# Antibody substitutions against excinuclease ABC subunit C

The target is excinuclease ABC subunit C from an Omnitrophica bacterium, possibly a single domain of it.

Target sequence: MHYVYILQSQTDREKYYVGLTDNIERRLGQHNHSPTCNYTKKYAPWELRMYLAFKDRQKASEFEVYLKSPSGKAFLQKRLI

Starting antibody Fv, with heavy (H:) and light (L:) chains each numbered sequentially: VH: DVKLVESGGGLVKLGGSLKLSCAASGFTYSFADSSWVRQTPEKRLELVATIVFGDDGTYHPDTMKGRFTISRDNAKNTLYLQMSSLKSEDTALYYCARFVSGSDIDMSYWGQGTTLTVSS VL: DVVMTQTPLSLPVSLGDPASISCRSSQSLDDNFYETSLHWYLQKPGQSPKLLIYKVSNRASGVPDKFSGSGSGTDFTLKISRVEAEDQGVYFCSQQYQYPFTFGGGTKLEIK

Predicted starting complex, target first:
């Protein structure tokens, strides 16, 4: 299974992060303990808000790309959080 | 290996119409936002229209309203731009572009462009 | 629409000298959900634009570390530490924060 996940910052409740992984627990731990991105480091620690599970890796990737667009952000704000 | 190929450009008289096409191959993000961007003779870049994933919503600059229609055929992985009421300021090189942002990728893909010349 | 104002429009530079390009947006590009969607493109003569810097400060794949980006809010800067002949072309900033996506007017960098 491939997961498109949404995190919410514990230090700034208005901050979110969208990602793709095969293992949510491992990836959340990386964001909180070994961040590789300045954004996720700045607003750590994170908590899991929700996720969508996909059998098809390509569909998961396409949906992540959508959520990171301005139209996908509007959908995310209205429907997913 | 991503490839975007624009076609359909040419010489058109003032007030005329033309339809541009962009065939995409090798790109797994066919449902991402797809755009037409033009480059004027002065080398300025202007987004002409964007079509978005899912609901086929469209966006364009305030100055482009009503004359241009973006559409796509997902089965053919082809993007279209229907242009009408062409003006001299529409003379430009028209690019098909895809802007992609994901967990481990931030990319943009541009074709080589197709030229529209609007003559009096 | 978000207006992107780029300065200078023409940038002649001696070989090996540093260069700096400014980009200002008509409204803040700060985002509660994502890194700031401010990008830089380089268009070399006869080529399509190519992504150089994304999300203010991240270099695209294959871009040398002499290129760096910085800024926040409405003010952004691209810097080149040592200009070489292959760096010539037109540099564009772009916002992808909201539709329609918009571009700066471009900066033509030339070796003088």
């Amino acid at each position: 299974m491939h997961y498109v996940y949404i995190l919410q910052s514990q230090t700034d409740r208005e901050k979110y992060y969208v990602g793709l992984t095969d293992n949510i627990e491992r990836r959340l731990g990386q964001h909180n303990h070994s961040p590789t991105c300045n954004y996720t480091k700045k607003y750590a620690p994170w908590e899991l808000r929700m996720y969508l599970a996909f059998k098809d890796r390509q569909k998961a990737s396409e949906f992540e790309v959508y959520l990171k667009s301005p139209s996908g952000k509007a959908f995310l704000q209205k429907r997913l959080i | 290996d991503v490839k975007l190929v624009e076609s359909g450009g040419g010489l058109v008289k003032l007030g005329g119409s033309l339809k541009l096409s962009c065939a995409a191959s090798g790109f797994t993000y066919s449902f991402a936002d797809s755009s037409w961007v033009r480059q004027t003779p002065e080398k300025r870049l202007e987004l002409v229209a964007t079509i978005v994933f899912g609901d086929d919503g469209t966006y364009h600059p305030d100055t482009m309203k009503g004359r241009f229609t973006i559409s796509r055929d997902n089965a053919k992985n082809t993007l279209y731009l229907q242009m009408s009421s062409l003006k001299s300021e529409d003379t430009a090189l028209y690019y098909c572009a895809r802007f992609v942002s994901g967990s481990d990728i931030d990319m943009s893909y541009w074709g080589q462009g197709t030229t529209l010349t609007v003559s009096s | 629409d978000v207006v992107m104002t780029q300065t200078p429009l023409s940038l002649p530079v001696s070989l090996g000298d540093p260069a700096s390009i400014s980009c200002r947006s008509s409204q803040s590009l700060d985002d509660n959900f994502y890194e700031t969607s401010l990008h830089w493109y380089l268009q070399k003569p006869g080529q399509s634009p190519k992504l150089l810097i994304y999300k203010v400060s991240n270099r695209a794949s294959g871009v040398p570390d002499k290129f760096s980006g910085s800024g926040s809010g409405t003010d952004f800067t691209l810097k080149i530490s040592r200009v070489e002949a292959e760096d010539q072309g037109v540099y564009f900033c772009s916002q992808q924060y909201q539709y329609p996506f918009t571009f700066g007017g471009g900066t033509k960098l030339e070796i003088k």

Every structure and effect described here comes from computer prediction rather than measurement.

## The light-chain loops

So if I introduce L:D31Y/L:F33L, does predicted binding go down? Yes, it drops, and the variant has no reliable pose. Both positions lie in CDR-L1. In the parent sequence, L:D31 forms a salt bridge with the target's K73, while L:F33 nestles among target residues Y16, K73, L76, Q77 and I81. Tyrosine lacks the charge for that bridge, and leucine offers less surface than a phenyl ring. Either loss could explain the drop, and the parent is kept.

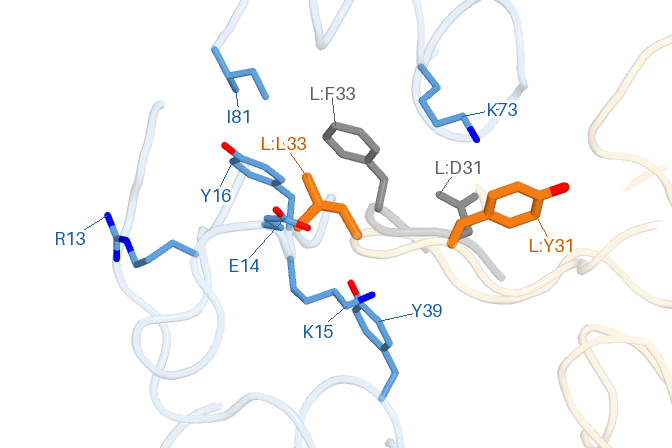
L:D31Y/L:F33L laid onto the parent's pose, with old side chains in gray, new ones in orange, and target residues including Y16, K73 and I81 in blue. The close-ups each come from a single predicted structure, whose polar contacts are dashed; the text follows the consensus of the predictions, so the two can differ.

Suppose someone claims that H:Y59L/L:Y99N would impair recognition of the target. Is that true? It is: predicted recognition is impaired, and the complex cannot be placed with confidence. H:Y59 in CDR-H2 has no consistent target contact, whereas L:Y99 in CDR-L3 rests against the target's helical residues P70 and S71. Aromatic rings stack well on proline, so the small, polar asparagine is the likelier culprit, although the pair cannot be separated. Neither is retained.

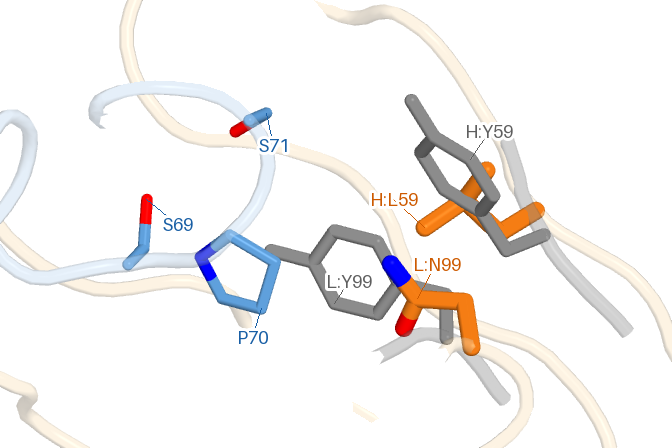
H:Y59L/L:Y99N superimposed on the parent's pose, beside target S69, P70 and S71.

If L:N32D/L:Y99D were the only difference from the parent sequence, would binding remain the same? No, it is predicted to decrease, and the pose becomes uncertain. L:N32 in CDR-L1 lies against target E14 and hydrogen-bonds to K15, with a further backbone hydrogen bond to Y39. Aspartate has a similar shape, but it loses the amide donor and brings a negative charge near E14. The other substitution again removes the ring beside P70. Both may contribute, and both are dropped.

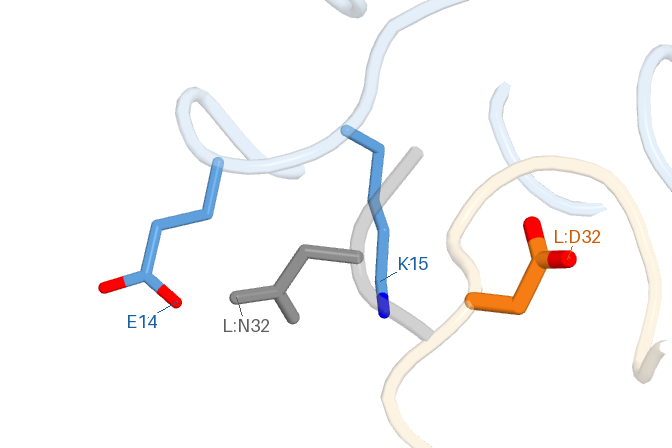
L:N32D overlaid on the parent's pose, near target E14 and K15.

Would L:N32Y/L:Y97W make the binder better? Probably not; it looks worse in the prediction, which settles on no dependable pose. Tyrosine may be too large for the hydrogen-bonding site that L:N32 occupies. L:Y97 in CDR-L3 only grazes target P70 and K73, and a bulkier tryptophan might crowd that edge. The parent stays.

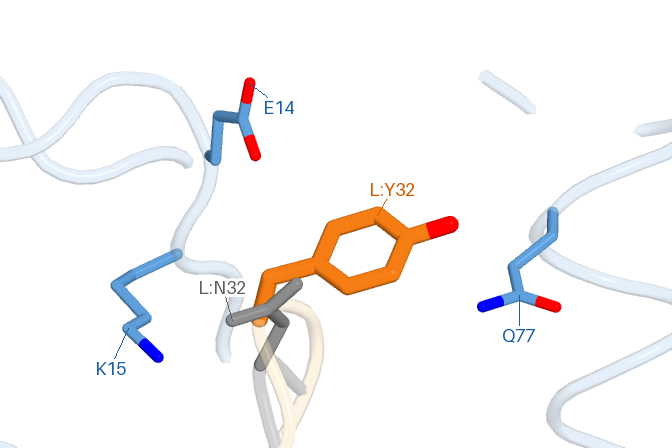
L:N32Y with target E14, K15 and Q77.

Is predicted binding preserved, improved, or reduced following L:Q96M/L:Y99F? It is reduced, again without a trustworthy pose. L:Q96 in CDR-L3 only brushes target P70, and phenylalanine keeps the ring of L:Y99 while removing its hydroxyl. The parent's contacts do not explain the loss. The hydroxyl may matter, or methionine may disturb the loop, and neither substitution is kept.

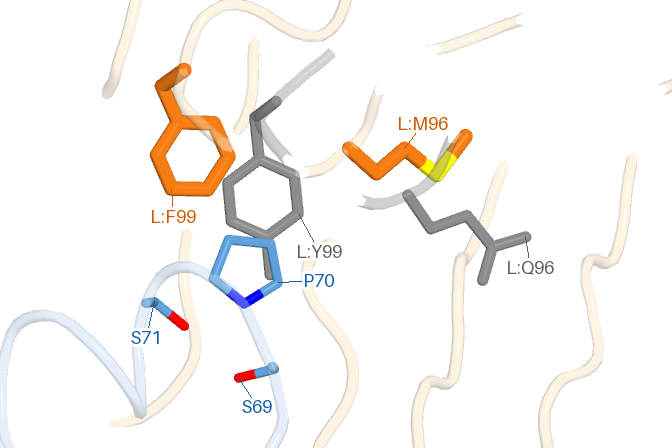
L:Q96M/L:Y99F beside target S69, P70 and S71.

## CDR-H2 and the helix carrying Y66

So if I introduce H:G54F, does predicted binding go down? No, it goes up. The glycine in CDR-H2 has no lasting contact with the target, while phenylalanine packs against Y66 on a target helix. Covering that aromatic side chain with another ring plausibly accounts for the gain.

The light chain adjusts as well. L:Y34 moves its hydrogen bond from the backbone of target L67 to that of K68 and loses touch with V18, while L:E35 picks up C37. H:G54F joins the parent sequence.

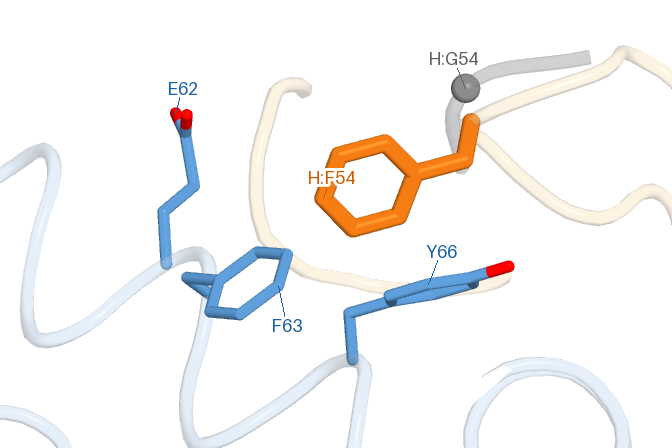
H:G54F with target E62, F63 and Y66.

## Around Y39, P70 and R57

Is it true that L:E35D/L:F101Y would impair recognition of the target? It is not; predicted recognition stays about steady. Shortening the acidic side chain at L:35 in CDR-L1 gives up contact with target C37 but keeps Y39. At L:101 in CDR-L3, tyrosine rests on P70 just as phenylalanine does. These conservative swaps largely preserve the contacts and are not adopted.

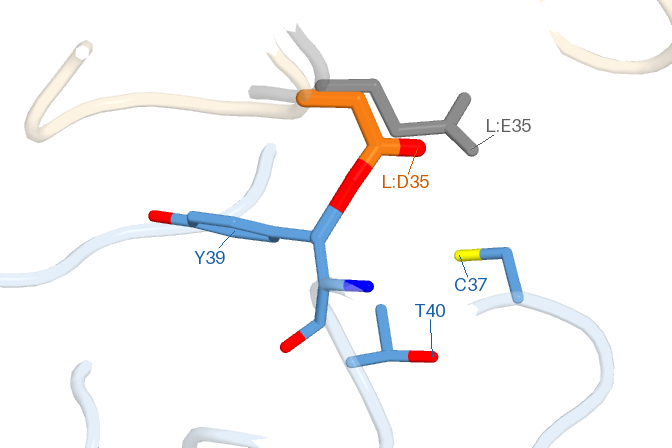
L:E35D near target C37, Y39 and T40.

If H:T28S/L:Y99K were the only difference from the parent sequence, would binding remain the same? No, it is predicted to decrease sharply, and no convincing pose emerges. H:T28 in CDR-H1 has no stable target contact in this parent, while L:Y99 still covers P70. Lysine replaces that ring with a flexible, positive side chain on a target face that already carries K68 and K73. That makes it the more likely cause, though it is not tested alone. The pair is discarded.

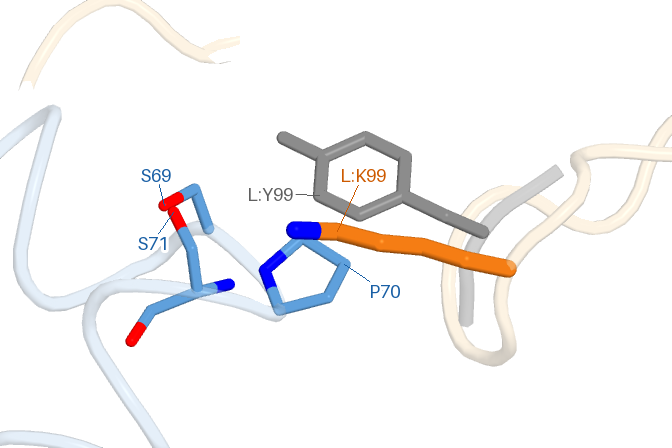
L:Y99K placed on the parent's pose, beside target S69, P70 and S71.

Would L:Y34F make the binder better? Probably not; its predicted binding looks essentially unchanged. Removing the hydroxyl from this CDR-L1 residue costs the hydrogen bond to the target's K68 backbone, but the ring still lies against K68 and K73. Neighboring L:E35 also loses its contact with C37. Neither interaction seems to add much, and the parent is unchanged.

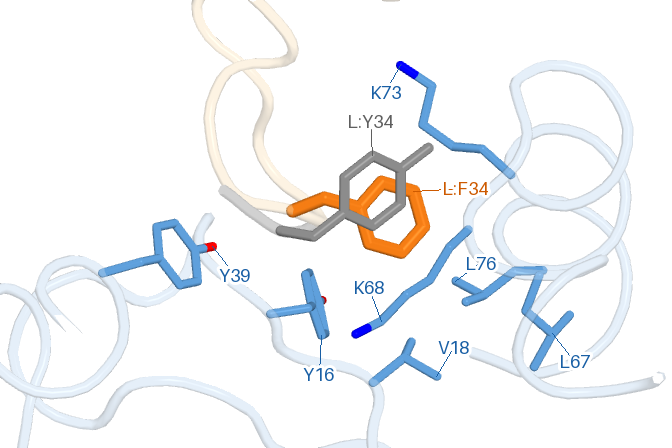
L:Y34F among target residues including Y39, L67, K68 and K73.

Is predicted binding preserved, improved, or reduced following H:T28D/H:D104S? It is roughly preserved. H:28 stays clear of the target with either side chain. In CDR-H3, serine gives up the salt bridge between H:D104 and target R57, and H:V100 stops packing against V65. Exposed salt bridges often contribute little because water competes for both charges, which may be the case here. The parent carries on without these substitutions.

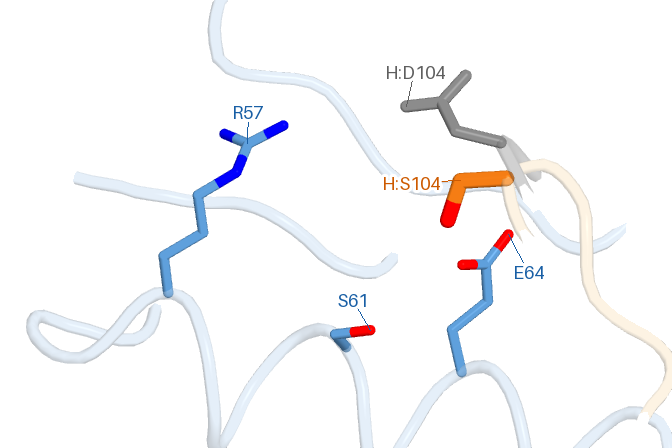
H:D104S with target R57, S61 and E64.

## The face around K68, P70 and K73

So if I introduce L:Y34D/L:S57G, does predicted binding go down? No, it goes up by a large margin. Aspartate at L:34 gives up the tyrosine's hydrogen bond and its packing against target K68 and K73, and only skims Y39 and K73. Glycine at L:57 in CDR-L2 removes a faint contact with target N38.

The contacts alone do not explain this gain. A small, negative side chain may suit the nearby lysines better than a ring does, or the glycine may let its loop relax. This step cannot divide the credit, and both substitutions enter the parent sequence.

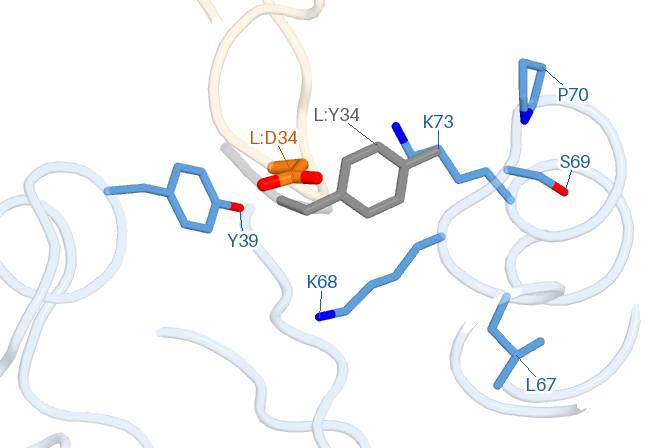
L:Y34D with target residues including Y39, K68 and K73.

Consider the statement that H:I105T/L:F101Y would impair recognition of the target. Is it true? No, predicted recognition improves. Neither isoleucine nor threonine at H:105 in CDR-H3 makes steady contact with the target, and either ring at L:101 sits on P70. Elsewhere, H:F31 loses target V65 and H:F53 loses Y66, so the contacts offer no clear reason for the improvement.

L:F101Y appeared earlier in a neutral pair, which hints at an indirect effect of threonine on its loop. Both the partner substitution and the parent differed then, so this remains a guess. Both substitutions are carried forward.

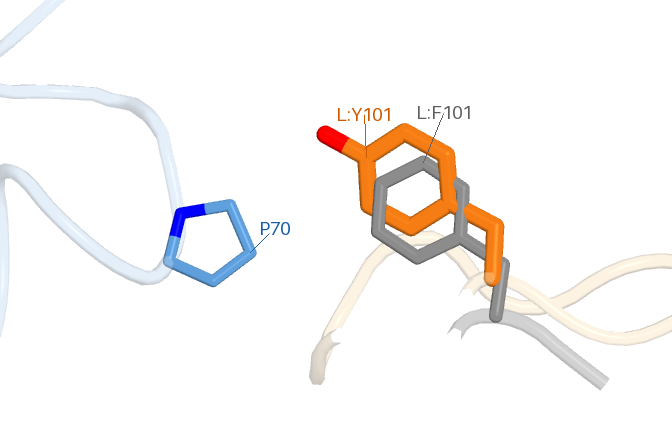
L:F101Y beside target P70.

If L:D34F/L:E35D were the only difference from the parent sequence, would binding remain the same? No, it is predicted to decrease greatly. L:D34 only lightly touches target Y16, Y39 and K73, whereas phenylalanine packs against V18, K68 and K73. L:35 goes from glancing contacts with C37, N38 and Y39 to packing against Y39, and H:F31 regains V65. The added packing apparently fails to offset some other cost, perhaps the loss of a negative charge near the lysines. The parent is retained.

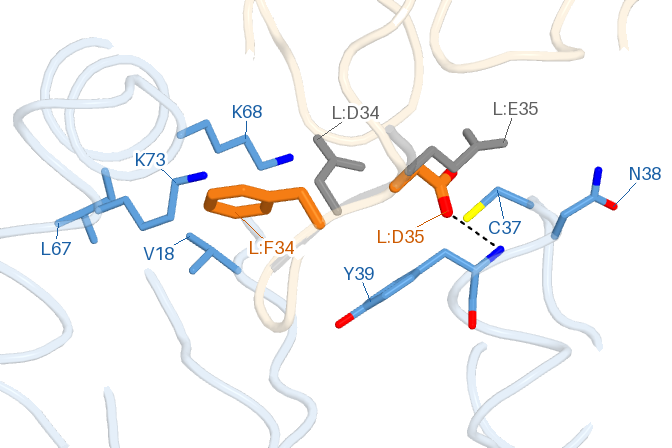
L:D34F/L:E35D among target residues including V18, Y39, K68 and K73.

Would H:A32G/L:E35D make the binder better? Probably not; it is predicted to be worse. The methyl group of H:A32 in CDR-H1 sits against target V65, which glycine hardly reaches. Aspartate at L:35 packs against Y39 and gains a hydrogen bond to its backbone. Since L:E35D was tolerated in an earlier pair, the lost methyl or a looser loop is the likelier cause, though unproven. Neither substitution is kept.

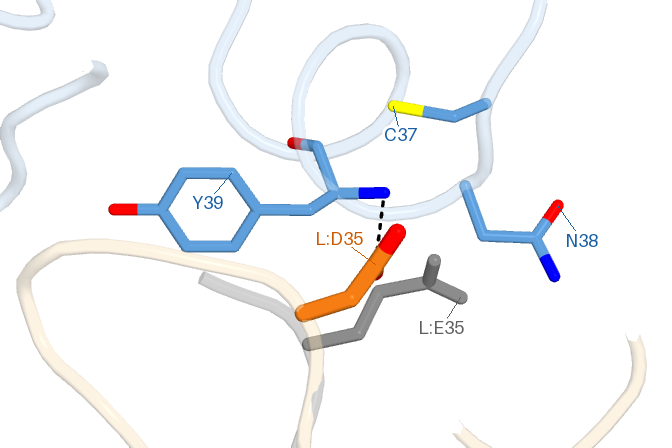
L:E35D with target C37, N38 and Y39.

Is predicted binding preserved, improved, or reduced following L:D34F alone? It is greatly reduced. The ring again replaces the light contacts of aspartate with packing against target V18, K68 and K73, so this substitution is enough to cause a large drop without L:E35D. Tyrosine and phenylalanine performed alike here earlier, and aspartate now clearly beats phenylalanine. Together these results suggest that the site prefers a small, acidic side chain, although size and charge are not separated. L:D34 stays.

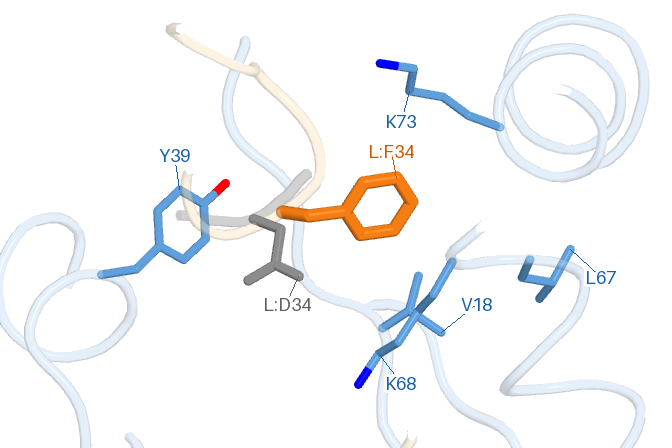
L:D34F with target V18, Y39, L67, K68 and K73.

## What this target wants from a binder

The best design overall combines H:G54F, H:I105T, L:Y34D, L:S57G and L:F101Y. It is predicted to bind far better than the starting antibody, with a confidently modelled interface.

Its sequence: VH: DVKLVESGGGLVKLGGSLKLSCAASGFTYSFADSSWVRQTPEKRLELVATIVFFDDGTYHPDTMKGRFTISRDNAKNTLYLQMSSLKSEDTALYYCARFVSGSDTDMSYWGQGTTLTVSS VL: DVVMTQTPLSLPVSLGDPASISCRSSQSLDDNFDETSLHWYLQKPGQSPKLLIYKVGNRASGVPDKFSGSGSGTDFTLKISRVEAEDQGVYFCSQQYQYPYTFGGGTKLEIK

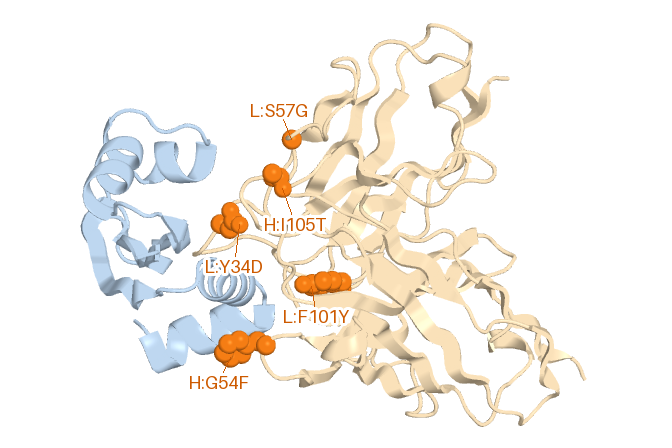
The whole final complex, with the target in pale blue, the binder in pale orange and the side chains that differ from the start as orange spheres.

On the heavy chain, the predictions favor nonpolar cover for the target helix around V65 and Y66. An aromatic ring at H:54 meets F63 and Y66, with H:V52 also against Y66. The small side chains of H:S30 and H:A32 fit against V65, and H:S30 hydrogen-bonds to S61. H:G102 adds a backbone hydrogen bond to K68.

On the light chain, they favor an acid at L:31 to pair with K73, an asparagine at L:32 to hydrogen-bond around K15, Y16 and Y39, and a phenyl ring at L:33 among Y16, K73, L76, Q77 and I81. Tyrosines at L:99 and L:101 cover P70. Support for L:31, L:32, L:33 and L:99 comes from modelled contacts and paired substitutions, so their individual weights are uncertain. Aspartate is favored at L:34, while H:T105 and L:G57 come from improved pairs and have no isolated benefit.

The predictions argue most directly against an aromatic ring at L:34, even though it makes more contact with the target. More tentatively, they disfavor replacing L:Y99, disturbing L:31 through L:33, or trimming H:A32 to glycine.